Target, L-ectoine synthase: MFVKSPEQVKSVEMDMPGVKGVTMQLMIGREDGAPNFAMRLFTVEANGHTPLHSHNYEHEVMVVSGEGQVTGGVDGGTIRPIKGGDVIFMPANETHQFRNTGSGELKFMCLVPVSFDCGKGECAVTPGS

Starting binder, a 92-residue minibinder: GLEEQERYVRAMERNLELQLTYNAEMKVEMYEMFRKKLAAASGGEREAVLRKKARYEAYYDQQERNIAEFERQVKMKRAMLDAKMAADEAAQ

The predicted pose of the binder on its target:
Amino acid sequence: MFVKSPEQVKSVEMDMPGVKGVTMQLMIGREDGAPNFAMRLFTVEANGHTPLHSHNYEHEVMVVSGEGQVTGGVDGGTIRPIKGGDVIFMPANETHQFRNTGSGELKFMCLVPVSFDCGKGECAVTPGS
Amino acid sequence: GLEEQERYVRAMERNLELQLTYNAEMKVEMYEMFRKKLAAASGGEREAVLRKKARYEAYYDQQERNIAEFERQVKMKRAMLDAKMAADEAAQ
Repeated sequence: MFVKSPEQVKSVEMDMPGVKGVTMQLMIGREDGAPNFAMRLFTVEANGHTPLHSHNYEHEVMVVSGEGQVTGGVDGGTIRPIKGGDVIFMPANETHQFRNTGSGELKFMCLVPVSFDCGKGECAVTPGS
Repeated sequence: GLEEQERYVRAMERNLELQLTYNAEMKVEMYEMFRKKLAAASGGEREAVLRKKARYEAYYDQQERNIAEFERQVKMKRAMLDAKMAADEAAQ
């Protein structure tokens, strides 16, 4: 068992196309002995955003602090406001993006599966995300 | 009703077009980014840049597979709805 604060976890800047002002911290992952889920904390600067994308697994997300928007829905363009304390379920294969519309930082925590079964070198836990 | 189903399928079709266009554009930007990084890389830096490029390539390849599966689903739903609408019209 361990307990740690976010300040103890290394922040990694996300530099992939379509990302602005986003860092990620891998709070809990495989190296900690978690074989099923990775827990990640995203920090989005004012006017920043994550990539617009989809994947074949779901997101379970909690907004830790701040204000913003999530884009999703069947049309890939439905926008919902979000704020600290909100929870978001993003179905598998649904296009989504998080955007900071507030003046401070938007922080959200997400859980994603950690896959053991990778096709030939296609074990993508999202590159750098 | 059929009108609600049509709106739903149209929304899926818009989403498919969005995903296809966006992913293609981002992949182009990814390759341009790595072209610049490789041109600027010296000595030992090059190998690290190539490894990162391979990870991003794998990400976009997976996105393409996800979109291809979504496309099959959208086309199936469109075909089924078109058949229902044709049958309904013939019954009137």

Two binder helices rest against target loops. Helix 1 meets target Pro17, Leu52, Ser54, Val74 to Gly76 and Thr95, while helix 2 meets target Asp15, Met16, His53, Ser54, Thr126 and Pro127. All structures and outcomes here are computed rather than measured, so real binding may differ.

Each step mutates the reference, the best binder so far, and its mutations are kept only if predicted binding improves.

## Step 1

Problem: What follows from changing glutamine 19 and lysine 37 to glutamate?

Solution: Predicted binding is reduced. Glu19 preserves the hydrogen bonds to target Ser54 and Thr95, but Glu37 brings a negative charge near target Asp15. Repulsion may contribute, though neither mutation is tested alone.

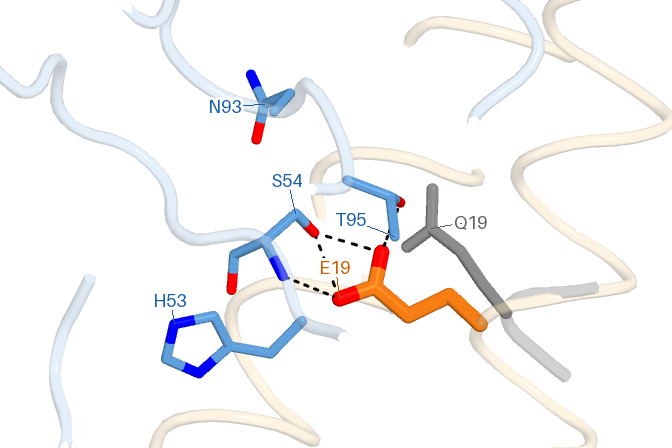
Glutamine 19 to glutamate near target Ser54 and Thr95, with the old side chain gray, the new orange and the target blue. Each close-up shows one of several predicted models, with close polar atoms joined by dashes; the description keeps to bonds found in a majority of the models.

## Step 2

Problem: What about alanine 11 to glycine, leucine 18 to isoleucine, and both arginine 55 and tyrosine 56 to glutamine?

Solution: Predicted affinity rises, and all four enter the reference. On helix 2, Gln56 bonds to the backbone of target Asp15 instead of its side chain, and Gln55 grazes target Val125. On helix 1, Gly11 withdraws from target Val74 and Asp75, and Ile18 leaves target Leu52. These contacts do not readily explain the gain.

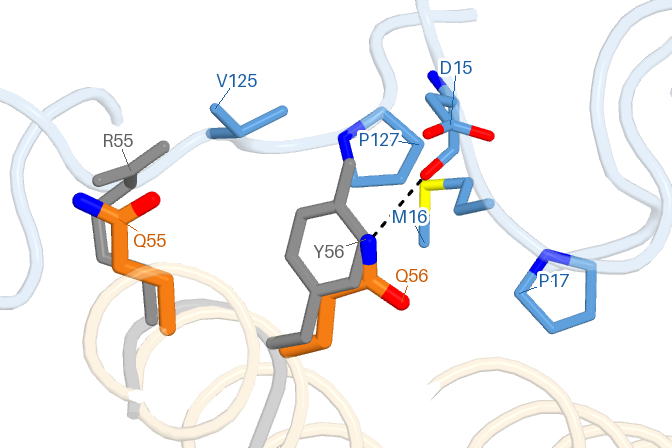
Tyrosine 56 and arginine 55 to glutamine, near target Asp15, Met16 and Val125.

## Step 3

Problem: How does tyrosine 22 to asparagine fare?

Solution: Predicted binding is stronger, and Asn22 is kept. In the reference, the tyrosine ring leans on target Leu52, whereas the short amide hydrogen-bonds to that residue's backbone. A compact polar group probably fits this loop edge better. Binder Asn66 also gains a hydrogen bond to target Asn56.

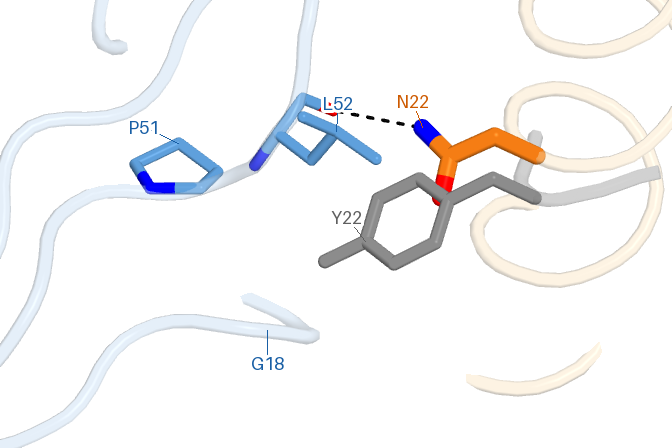
Tyrosine 22 to asparagine beside target Pro51 and Leu52.

## Step 4

Problem: What comes of glycine 11 to glutamate with glutamine 55 to phenylalanine?

Solution: The calculation disfavors the pair. Both add contact, Glu11 with target Val74 and Asp75, and Phe55 with target Cys118 and Cys123. Placing one acid against another may outweigh the extra packing.

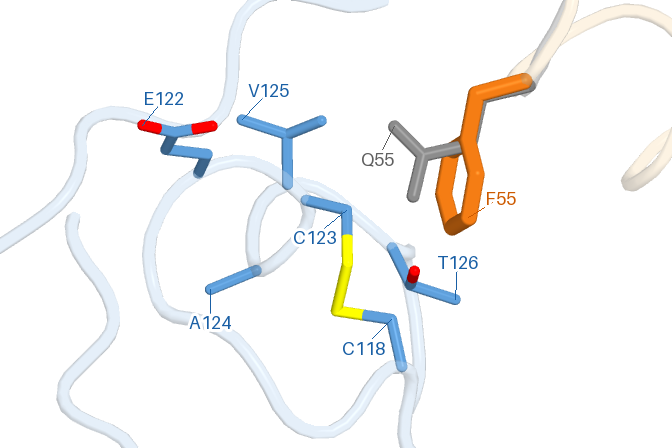
Glutamine 55 to phenylalanine near target Cys118 and Cys123.

## Step 5

Problem: How do tyrosine 8 to leucine and glutamine 56 to proline compare with the reference?

Solution: Predicted affinity falls sharply. Leu8 hardly reaches target Val74, where tyrosine rested. Pro56 touches target Met16 but loses the backbone bond to target Asp15, and binder Asn66 parts from target Asn56. Proline lacks a backbone amide hydrogen and may distort helix 2.

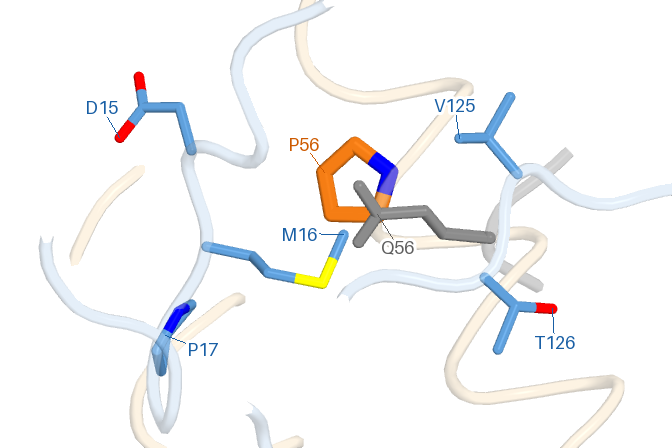
Glutamine 56 to proline near target Asp15 and Met16.

## Step 6

Problem: What happens with arginine 14 to threonine, glutamate 29 to aspartate, lysine 37 to methionine and lysine 52 to glutamate?

Solution: Predicted binding is much weaker. Thr14 settles against target Asp75, Asp29 stays on target Pro17, and binder position 52 remains out of steady contact. Neutral Met37 loses the salt bridge that Lys37 now makes with target Asp15, a plausible but unisolated cause.

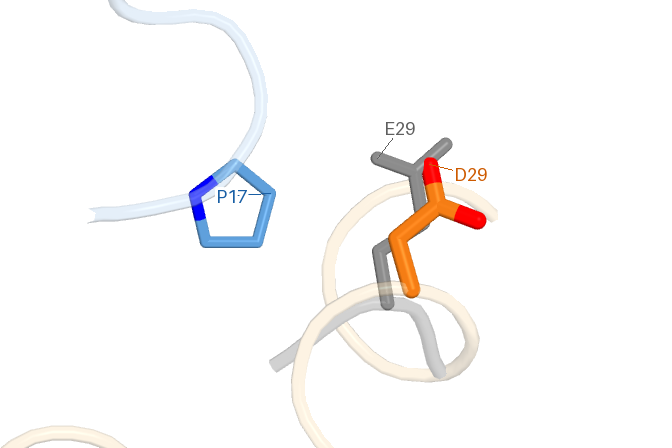
Glutamate 29 to aspartate beside target Pro17.

## Step 7

Problem: What of isoleucine 18 to valine, lysine 37 to glutamate, tyrosine 60 to histidine and phenylalanine 70 to tyrosine?

Solution: The set is predicted to diminish binding. Val18 trades target Gly76 for Thr95, His60 loses a faint contact with target Met16 and Pro17, and Tyr70 stays on target Asn93. Glu37 gives up the bridge to target Asp15, and a replacement from binder Lys52 apparently does not compensate.

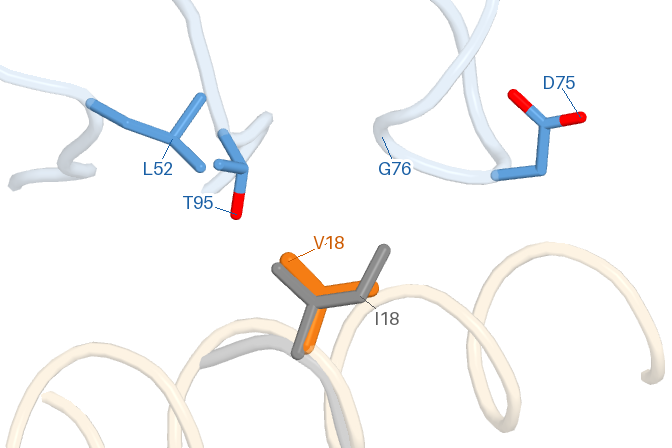
Isoleucine 18 to valine near target Gly76 and Thr95.

## Step 8

Problem: What results from glutamate 29 to alanine with phenylalanine 70 to tyrosine?

Solution: Predicted binding is improved, and both are carried forward. Each keeps its target partner, Pro17 and Asn93 respectively, while binder Met33 joins the packing around Pro17. Removing a charge may suit that nonpolar ring, and a hydroxyl may suit the polar asparagine, but the effects cannot be separated.

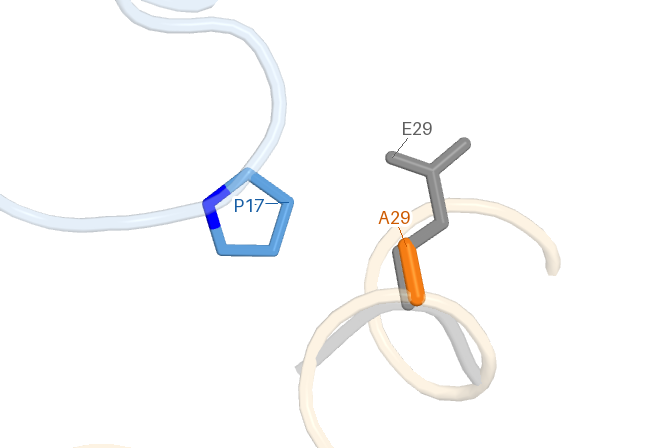
Glutamate 29 to alanine beside target Pro17.

## Step 9

Problem: How do aspartate 61 to alanine and leucine 81 to valine fare?

Solution: Predicted binding is essentially unchanged, so the reference stands. Neither helix 2 position holds a target contact before or after, which probably explains the tolerance.

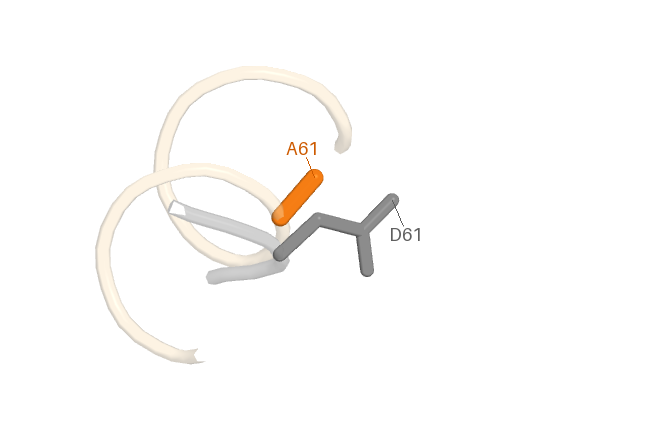
Aspartate 61 to alanine, with no target residue close enough to draw.

## Step 10

Problem: What if glutamate 6 to asparagine accompanies aspartate 61 to alanine?

Solution: Predicted affinity stays about level. Both positions lie off the interface, and although binder Tyr59 picks up target Ala124, removing these two negative charges brings no clear benefit.

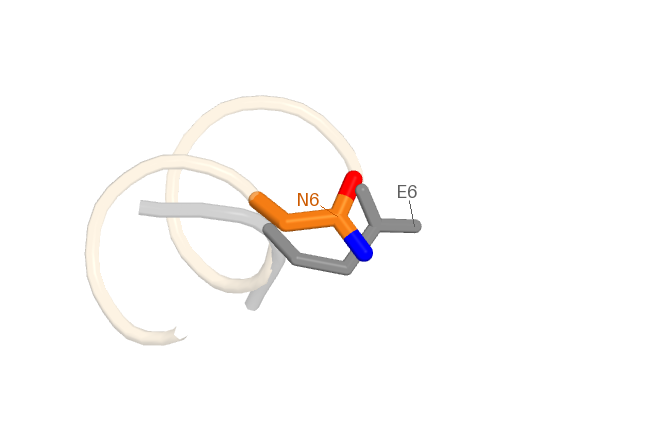
Glutamate 6 to asparagine, with no target residue nearby.

## Step 11

Problem: What follows from methionine 12 to leucine and glutamine 19 to threonine?

Solution: Predicted binding is weaker, although Leu12 sits more snugly on target Val74. Thr19 bonds to target Thr95 but gives up glutamine's hydrogen bonds to target Ser54 and the Asn93 backbone. It is probably too short to span both loops.

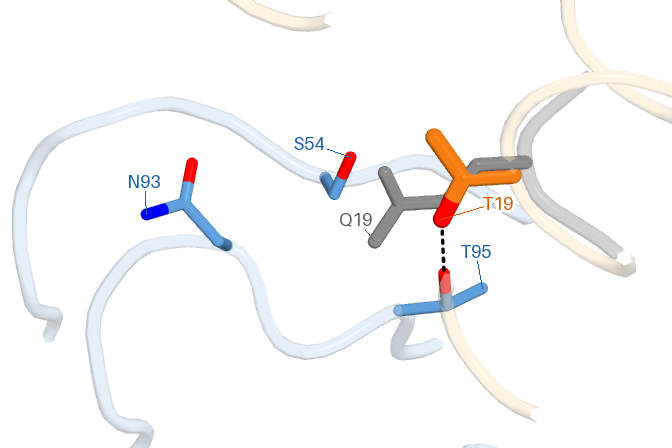
Glutamine 19 to threonine among target Ser54, Asn93 and Thr95.

## Step 12

Problem: What about lysine 37 to glutamate, glutamine 56 to isoleucine, tyrosine 59 to serine and tyrosine 60 to phenylalanine?

Solution: Predicted affinity falls. Glu37 faces target Asp15 with a like charge, and Ile56 cannot bond to that aspartate's backbone. Little Ser59 loses the ring's packing against target Met16 and Thr126 and its hydrogen bond to target His53, while Phe60 drifts out of contact. Any of these could contribute.

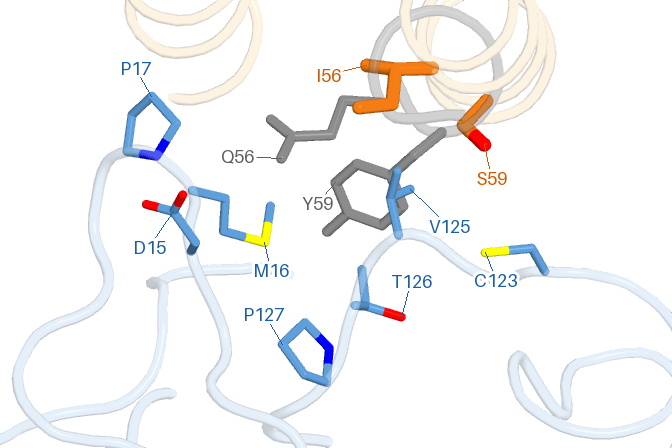
Tyrosine 59 to serine and glutamine 56 to isoleucine, near target Asp15, Met16 and Thr126.

## Step 13

Problem: What does glutamate 6 to asparagine do alone?

Solution: Predicted binding is about the same, and Glu6 remains. Neither side chain engages the target from this early part of helix 1.

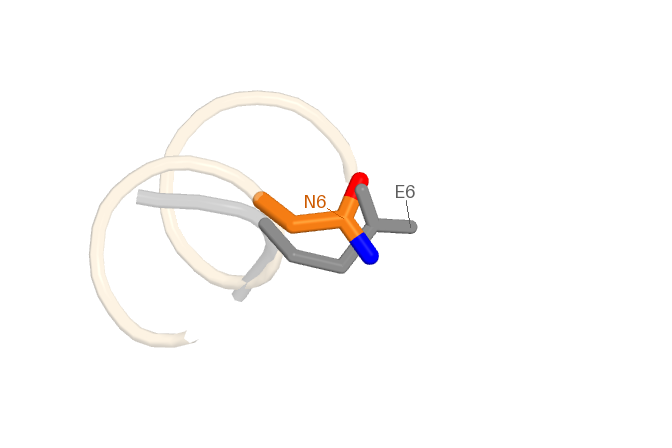
Glutamate 6 to asparagine, with no target residue in view.

## Step 14

Problem: What happens on changing glutamine 56 and glutamine 63 to tyrosine?

Solution: Predicted binding is reduced. Tyr56 bonds to the side chain of target Asp15, which also regains a salt bridge from binder Lys52, and Tyr63 lies against target His53 and Ser54. The glutamines bonded to the target backbone at Asp15 and Ser54, suggesting that these loops prefer slender amides to rings.

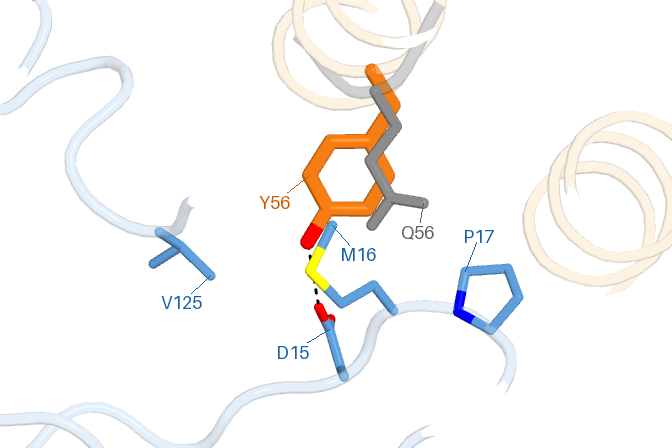
Glutamine 56 to tyrosine near target Asp15 and Met16.

## Step 15

Problem: What comes of tyrosine 8 to tryptophan, methionine 33 to lysine, and both glutamine 55 and glutamine 56 to methionine?

Solution: The combination is disfavored by the calculation. Trp8 stays on target Val74, and Lys33 exchanges packing against target Met16 and Pro17 for a salt bridge to Asp15. The methionines lose the hydrogen bonds to the target backbone at Glu122 and Asp15. Together these losses seem to outweigh the new bridge.

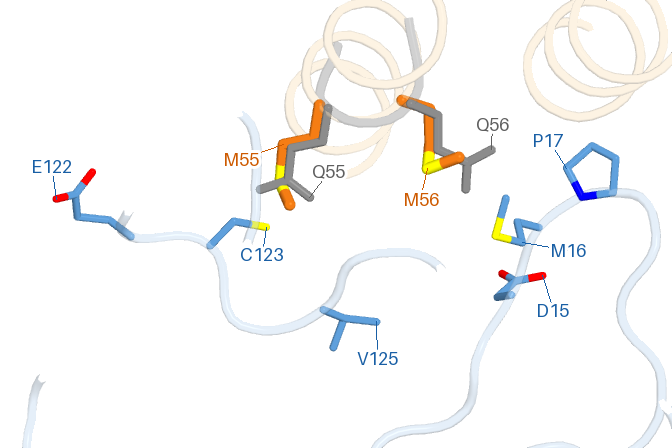
Glutamine 55 and glutamine 56 to methionine, near target Asp15, Met16 and Glu122.

## Step 16

Problem: How does asparagine 22 to tyrosine fare alongside glutamine 63 to glutamate?

Solution: Predicted affinity falls. Tyr22 touches target Leu52 without the backbone hydrogen bond, and Glu63 loses the one to target Ser54. Unlike glutamine, charged glutamate cannot donate to a backbone carbonyl, which may explain the latter loss.

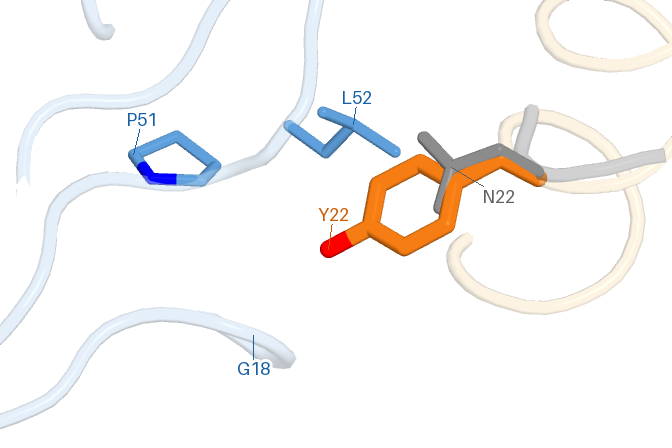
Asparagine 22 to tyrosine beside target Pro51 and Leu52.

## Step 17

Problem: What is the effect of methionine 26 to glutamate?

Solution: This mutation is predicted to diminish binding greatly. Glu26 still meets target Pro17, but binder Met33 no longer does. A carboxylate is costly to shield from water and probably disrupts the nonpolar cluster around the proline.

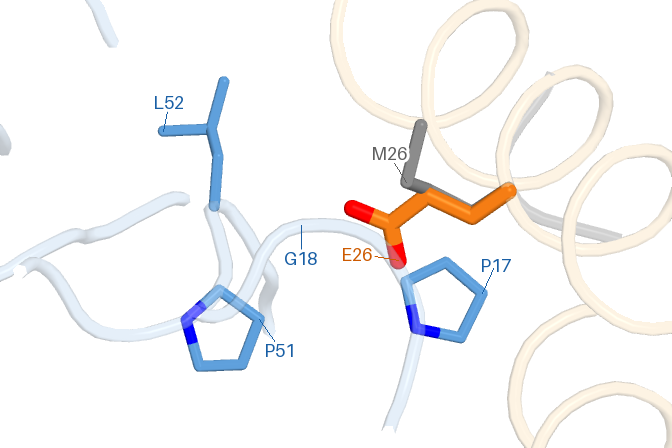
Methionine 26 to glutamate near target Pro17 and Gly18.

## What the target wants

The best design comes from step 8: GLEEQERYVRGMERNLEIQLTNNAEMKVAMYEMFRKKLAAASGGEREAVLRKKAQQEAYYDQQERNIAEYERQVKMKRAMLDAKMAADEAAQ

Its predicted binding is far stronger than the starting binder's, with a confidently modelled interface. It carries Gly11, Ile18, Asn22, Ala29, Gln55, Gln56 and Tyr70.

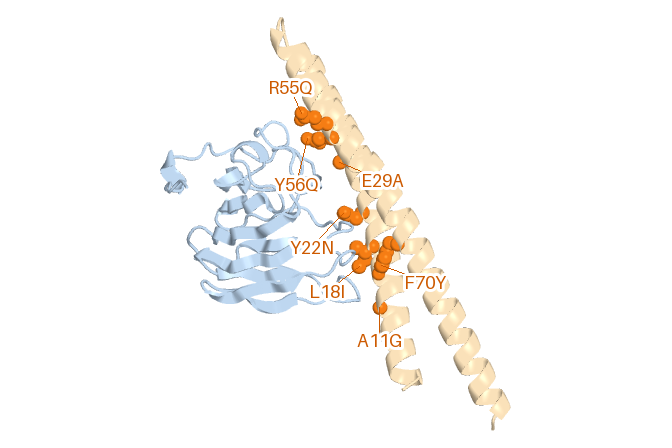
The final complex, with the target pale blue, the binder pale orange and mutated side chains as orange spheres.

The predictions favor nonpolar side chains around target Pro17, supplied by binder Met26, Ala29, Met30 and Met33. They also favor amides that reach the backbone of the target's loops: binder Gln19, Asn22, Gln55, Gln56 and Gln63. Binder Lys37 pairs with target Asp15, and binder Tyr59 offers a ring to target Met16 and a hydrogen bond to target His53. The evidence is clearest for Asn22 and Met26, where single mutations isolate the effect.

The calculations argue against an acid at binder position 26. Less directly, from combined mutations, they disfavor an acid at 37, proline at 56, shortened side chains at 19 or 59, and trading backbone hydrogen bonds for bulkier packing.